A binder for this YhcH/YjgK/YiaL family protein from an unclassified Spirochaetota bacterium had to cover a chemically mixed surface, where strands and loops placed acidic and basic side chains among small polar groups and a few hydrophobic ones. Each binding change described here, like each structure, was a computed prediction that no measurement confirmed.

The target sequence was: MIADTLAHLERYRGLDPRLDRGLEALRRLAGDAPESDGRHELEGAELYASLSTYETGNPVEKSYEAHRRYIDIQAVLSGRELLYWAPLAGLAARRAYSEAEDVAFFENPAGGGAGLLLDPGSFIVLFPQDAHKPGCHPARGGGETVRKLVLKVRV

The starting design, an 89-residue minibinder, was: VDLKDRKYRIKGPRGTLYFKTLEEVFQFIKYDGGMEFLLEYVESIARDKGLSVDEAIEEMIEYLKENPEKFEELEKIFDELYEEYERER

This is the structural model for those sequences.
Amino acid sequence: MIADTLAHLERYRGLDPRLDRGLEALRRLAGDAPESDGRHELEGAELYASLSTYETGNPVEKSYEAHRRYIDIQAVLSGRELLYWAPLAGLAARRAYSEAEDVAFFENPAGGGAGLLLDPGSFIVLFPQDAHKPGCHPARGGGETVRKLVLKVRV
Amino acid sequence: VDLKDRKYRIKGPRGTLYFKTLEEVFQFIKYDGGMEFLLEYVESIARDKGLSVDEAIEEMIEYLKENPEKFEELEKIFDELYEEYERER
Repeated sequence: MIADTLAHLERYRGLDPRLDRGLEALRRLAGDAPESDGRHELEGAELYASLSTYETGNPVEKSYEAHRRYIDIQAVLSGRELLYWAPLAGLAARRAYSEAEDVAFFENPAGGGAGLLLDPGSFIVLFPQDAHKPGCHPARGGGETVRKLVLKVRV
Repeated sequence: VDLKDRKYRIKGPRGTLYFKTLEEVFQFIKYDGGMEFLLEYVESIARDKGLSVDEAIEEMIEYLKENPEKFEELEKIFDELYEEYERER
């Protein structure tokens, strides 16, 4: 897992060429995102952006998820959310991996995960071993509307 | 972000999503992970009419544009499908 600000994107160049292209796409789209939500293919199935708009939710009502075929680069274009992170190893399955959707769901860990704030100007990279619960209320008792950017980088 | 021009909403396992257009709604259903229960519904409509999925989506969008009040009925169907999906986990 990587969590940093957009000002520091260059620090992560050279880890993987596919990730490098995803991070460059993040830099461009964070400043100039498409107007429409949905899937925007940048390099077909190898690299695409997913844009969505949602209200944050109660963390106790949400499940952790992980992906096997894609690395997530998550950022917010507006609003704020908490994303909870935990290592995938040792989480109890809640819904088995779907090949069609590239997702599995997991029960909340007993000790909780690490809560990470996503706001405009920050990003998180989530590899297949990184379980995550995005879209959570950033403060107790308060929800926010978020416009979310996710770059999907094929492993 | 301002929600006043996002009049379409969909419930799912990641939260309630908001869309500006019907085209965005059905693109999301077709391509986004975690929404298989809605895609299966659209596929069933396509089968019943002898249409491809894309043809069924185009027909549904055209119908809903001509009958904007009918989207509330579709939202109720989608909410029921989501509730059924949640009970089966």

Mutations refer to the binder, and each design was made from the current lead and compared with it.

For binding to the target, the combination of R6M, R14F and L17R was predicted to be harmful. The binder's loop residue R6 had formed a salt bridge with target D37, loop residue R14 had formed one with target E65, and L17, on the second strand, had grazed target S52, T53 and Y54. The mutant could not be placed reliably on the target, so its contacts were unknown and no single mutation could be blamed.

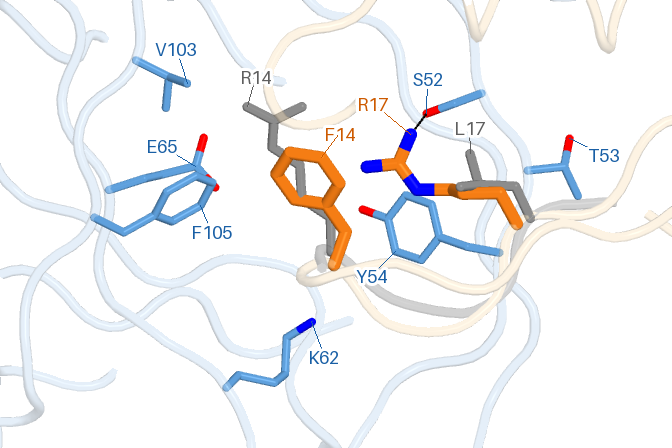
R14F and L17R near target S52, T53, Y54, K62 and E65, with old side chains gray, new ones orange and target residues blue. Dashes in these pictures mark polar contacts in a single prediction; a bond that most other predictions lack is treated as absent in the text.

Carrying R6F, L17Y and R89L, the binder formed a far stronger predicted interaction, and this design became the current lead. F6 still rested on target T53, though it gave up a hydrogen bond there and the D37 salt bridge. Y17 lay against target S52 and Y54, and the terminal L89 against target R94 and R95. Both replaced arginines had sat near target arginines, R6 by R147 and R89 by R95, so relief of repulsion may have helped, although no mutation was isolated.

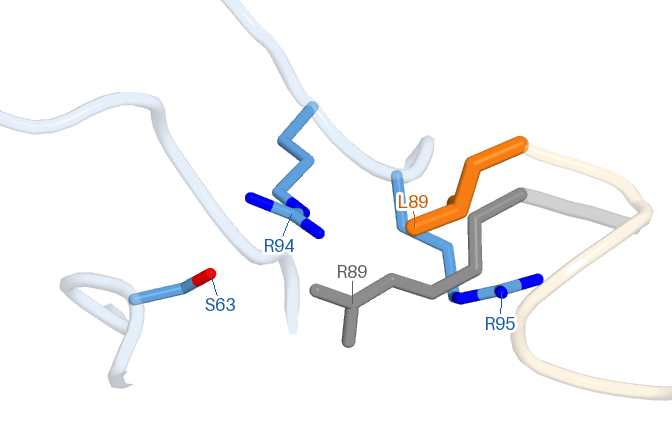
R89L beside target S63, R94 and R95.

The V1Q, L3I and Q27Y mutant looked like a large step backward in the prediction. At the binder's N-terminus, V1 had leaned on target T145 and R147, whereas Q1 found no lasting partner. I3 kept its contact with T145, and Y27, in the first helix, kept the hydrogen bond to the backbone of target R39 while adding contact with G38 and R39. Losing the nonpolar tip was a plausible but unproven cause.

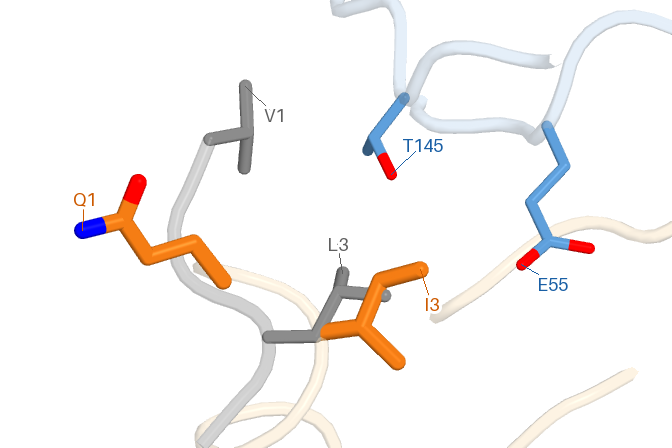
V1Q and L3I near target E55 and T145, with the old binder laid onto the new pose.

When Y31K, E86D and L89F went into the binder, predicted affinity fell. The ring of Y31, in the first helix, had lain against target R39, which the like-charged lysine hardly reached. In the last helix, the shorter D86 lost the salt bridge to target R94, while F89 only brushed R95 where leucine had met both arginines. Any of these losses could have contributed.

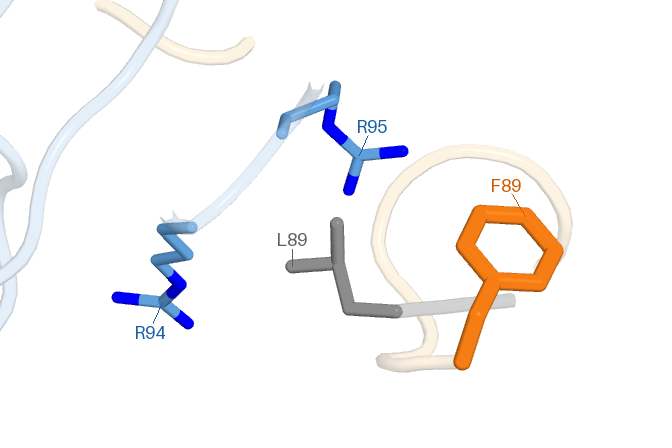
L89F beside target R94 and R95.

The G34K variant, set against the current lead, was a weaker predicted binder. The backbone of this loop glycine had hydrogen-bonded to target E101. Lysine traded that bond for a salt bridge with target E65, and binder P13 lost its contact with target F105. Despite small gains elsewhere, the new ion pair apparently did not repay the disturbance.

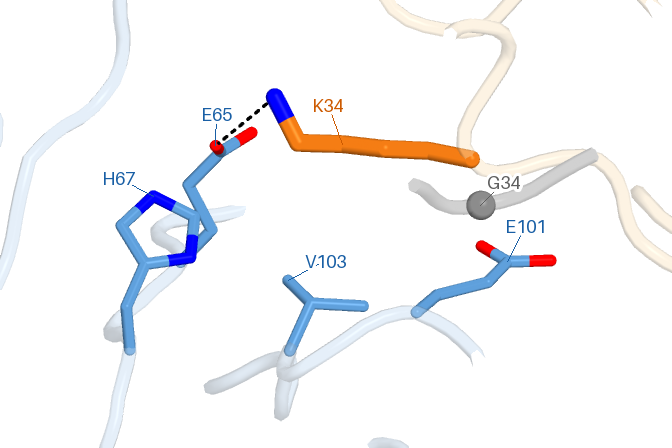
G34K among target E65, H67, E101 and V103.

With Y17T in place, the target was predicted to be engaged better, and this design became the current lead. Threonine only skimmed target S52, T53 and Y54, giving up the tyrosine's closer contact, while binder Q27 settled against target R39. The contacts did not clearly explain the gain, though threonine's preference for strands may have helped.

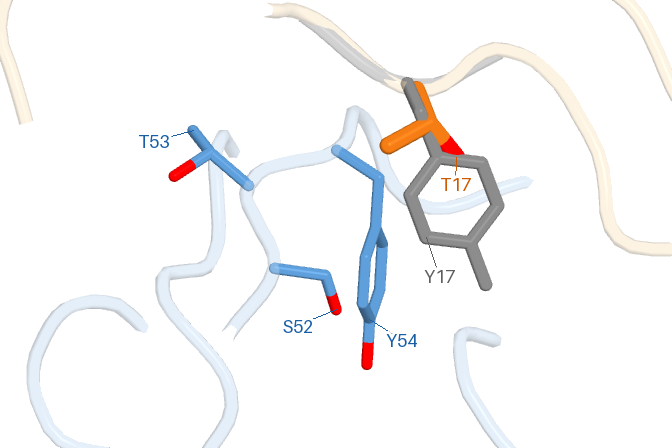
Y17T facing target S52, T53 and Y54.

For binding to the target, G34K, now made in the T17 background, was again predicted to be harmful. Lysine paired with target E65 and also reached V103 and F105, but the backbone bonds from binder positions 34 and 35 to target E101 were lost, as was the contact of binder P13 with F105. The loop seemed to need its backbone geometry more than an added charge.

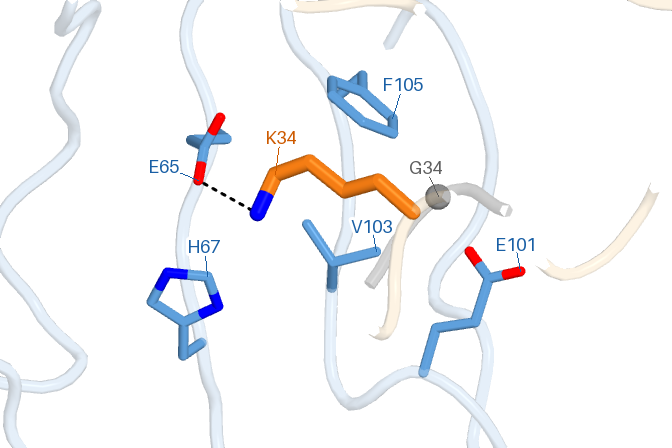
G34K among target E65, H67, E101, V103 and F105.

Carrying Y85I, the binder formed a weaker predicted interaction than the current lead. From the last helix, Y85 had lain along target R95 and made two hydrogen bonds with it, one involving backbone. Isoleucine, with neither a ring nor a polar group, kept no stable contact, suggesting that hydrophobicity alone was insufficient.

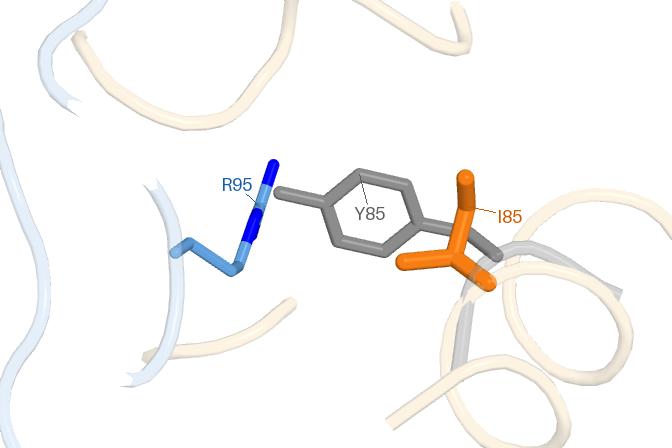
Y85I beside target R95.

The D32M mutant looked like a wash in the prediction and was not kept. This loop aspartate had only grazed target E101, and methionine did no more than graze S50 and E101. The side chain appeared too peripheral to matter much.

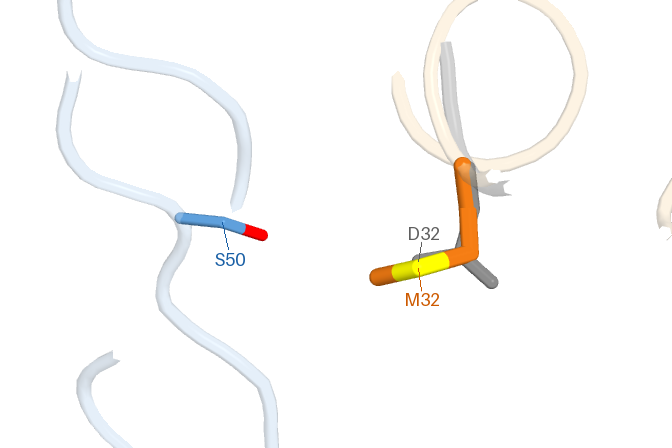
D32M near target S50.

When D32N, Y85R and E86Y were introduced together, predicted affinity fell. N32 stayed marginal, near target S50. R85 still touched target R95 but replaced the hydrogen bonds with a like charge. Y86 exchanged the salt bridge to target R94 for contact with R95, which binder L89 no longer reached. The changes around these arginines were the likelier cause.

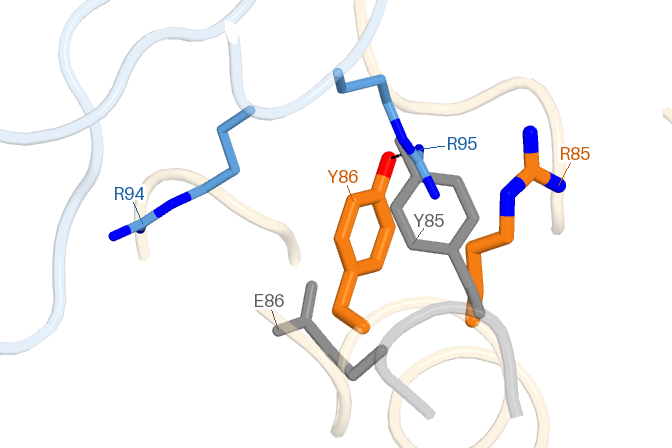
Y85R and E86Y beside target R94 and R95.

The variant combining F6Y, T16S and Y85H was a weaker predicted binder than the current lead. Y6 rested on target T53 as phenylalanine had, and S16, on the second strand, remained at the fringe of target Y54 and E55. H85 kept contact and one hydrogen bond with target R95 but lost the backbone bond, possibly because its reach was shorter. Its share of the decline was not isolated.

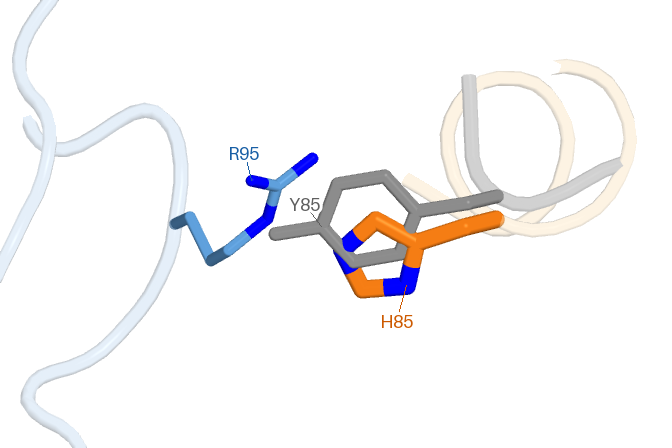
Y85H beside target R95.

With E36G in place, the target was predicted to be engaged better, and this design became the current lead. At the start of the second helix, E36 had bonded to target E101 through its backbone while holding its own carboxylate close to that acid. Glycine kept the hydrogen bond and removed the like charge, which probably accounted for the gain.

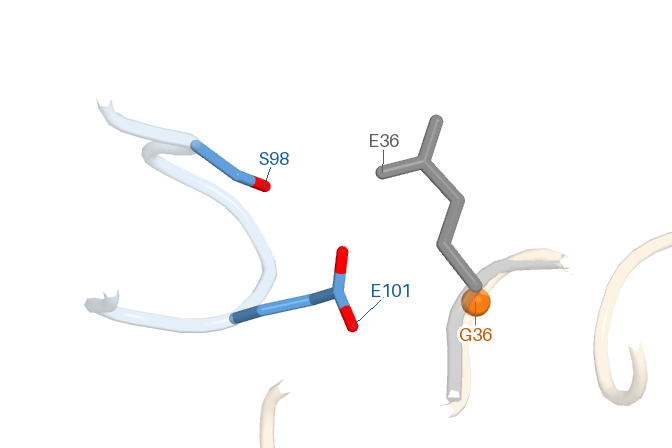
E36G near target S98 and E101.

For binding to the target, M35L was predicted to be inconsequential and was not kept. This loop position held target E101 through its backbone, which leucine did just as methionine had.

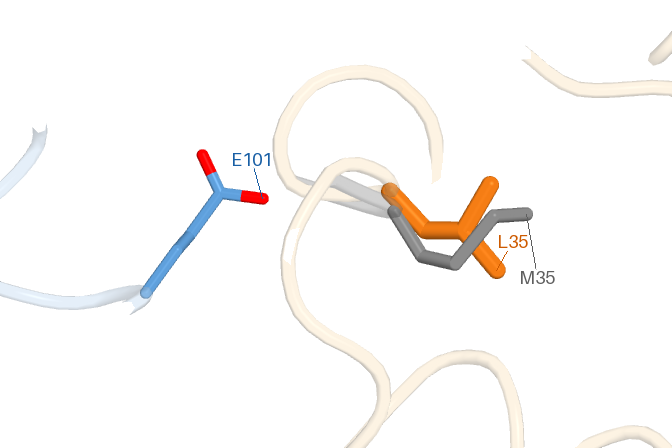
M35L beside target E101.

Carrying M35R, the binder formed a far weaker predicted interaction than the current lead. Arginine might have been expected to pair with target E101, but it bonded to the backbone of target A100 instead. Binder positions 34, 35 and 36 all lost their backbone bonds to E101, and Q27 lost its side-on contact with target R39. New hydrogen bonds from binder D32 to target S50 and binder Y85 to E101 evidently did not compensate.

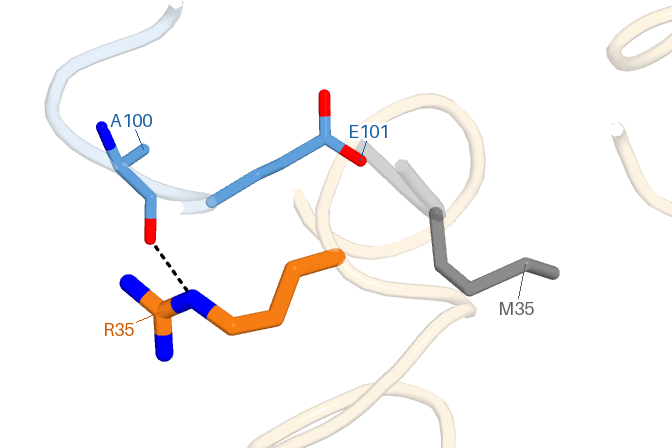
M35R near target A100 and E101.

The M35K mutant looked like a step backward in the prediction, though a smaller one. Lysine also turned to target A100, touching it and bonding to its backbone, and the same three bonds to E101 disappeared. A positive side chain here seemed to pull the loop out of its arrangement around the carboxylate.

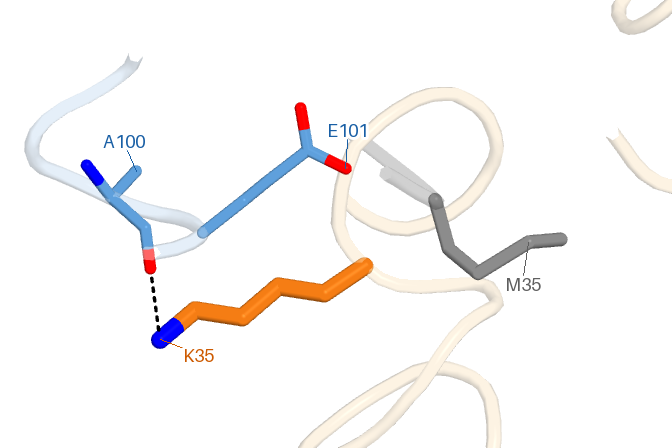
M35K near target A100 and E101.

When M35Y went into the binder, predicted affinity held, and the current lead stayed. Tyrosine preserved the backbone bond to target E101, although binder Q27 sat less closely against target R39. Tolerance of this large ring suggested that charge, more than bulk, had troubled arginine and lysine.

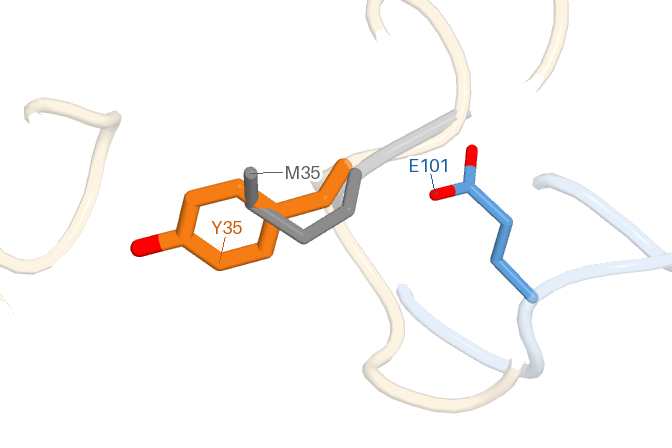
M35Y beside target E101.

The Y31F variant was an equivalent predicted binder and was not carried forward. Phenylalanine lay against target R39 as tyrosine had, implying that the hydroxyl added little.

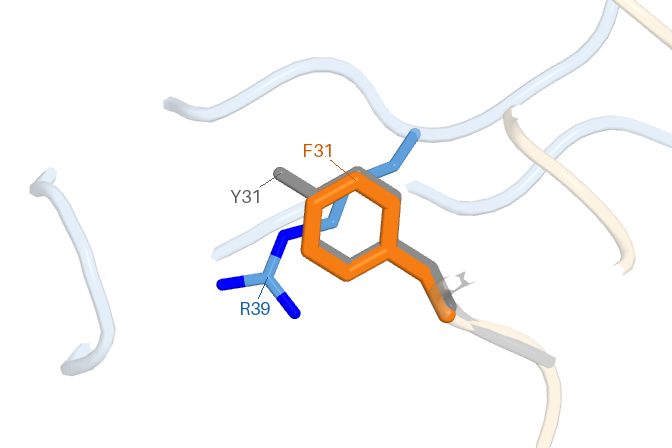
Y31F against target R39.

The best design overall carried R6F, L17T (by way of tyrosine), E36G and R89L, and was predicted to bind far better than the starting design.

Its sequence was: VDLKDFKYRIKGPRGTTYFKTLEEVFQFIKYDGGMGFLLEYVESIARDKGLSVDEAIEEMIEYLKENPEKFEELEKIFDELYEEYEREL

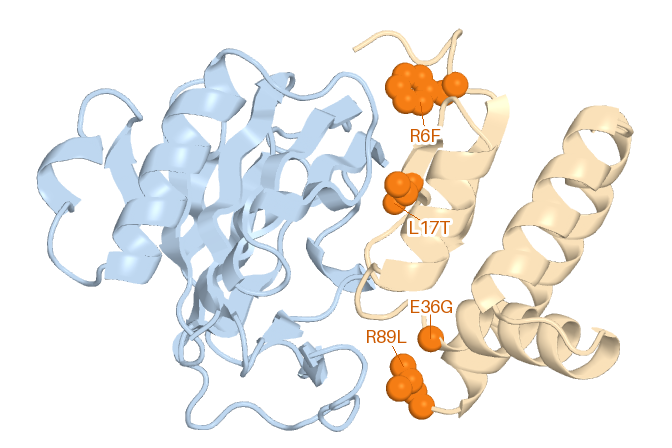
The final complex, with the target pale blue, the binder pale orange and side chains that differ from the start as orange spheres.

Above all, the predictions favored presenting the backbone of binder positions 34 to 36 to target E101. That meant glycine at 34, an uncharged residue such as methionine, leucine or tyrosine at 35, and glycine rather than glutamate at 36. Lysine at 34 and either basic residue at 35 were choices to avoid, however attractive the nearby acids looked.

Against the target's arginines, the predictions favored uncharged partners that could lie along the side chain: tyrosine at 85 with its hydrogen bonds to R95, leucine at 89 against R94 and R95, and an aromatic ring at 31 against R39. Designs that put a positive charge at these positions were predicted to bind less well, though always alongside other changes.

Along the target's strands, the favored design had phenylalanine at 6 against T53, threonine at 17, and nonpolar V1 and L3 against T145, with only the threonine tested alone. It also retained the backbone pairing of binder Y18 with target T53, the salt bridge from binder R14 to target E65, the contact of binder P13 with target F105, and hydrogen bonds from binder E24 and Q27 to the backbones of target D37 and R39. None of these was tested singly, so the predictions gave no reason to give them up.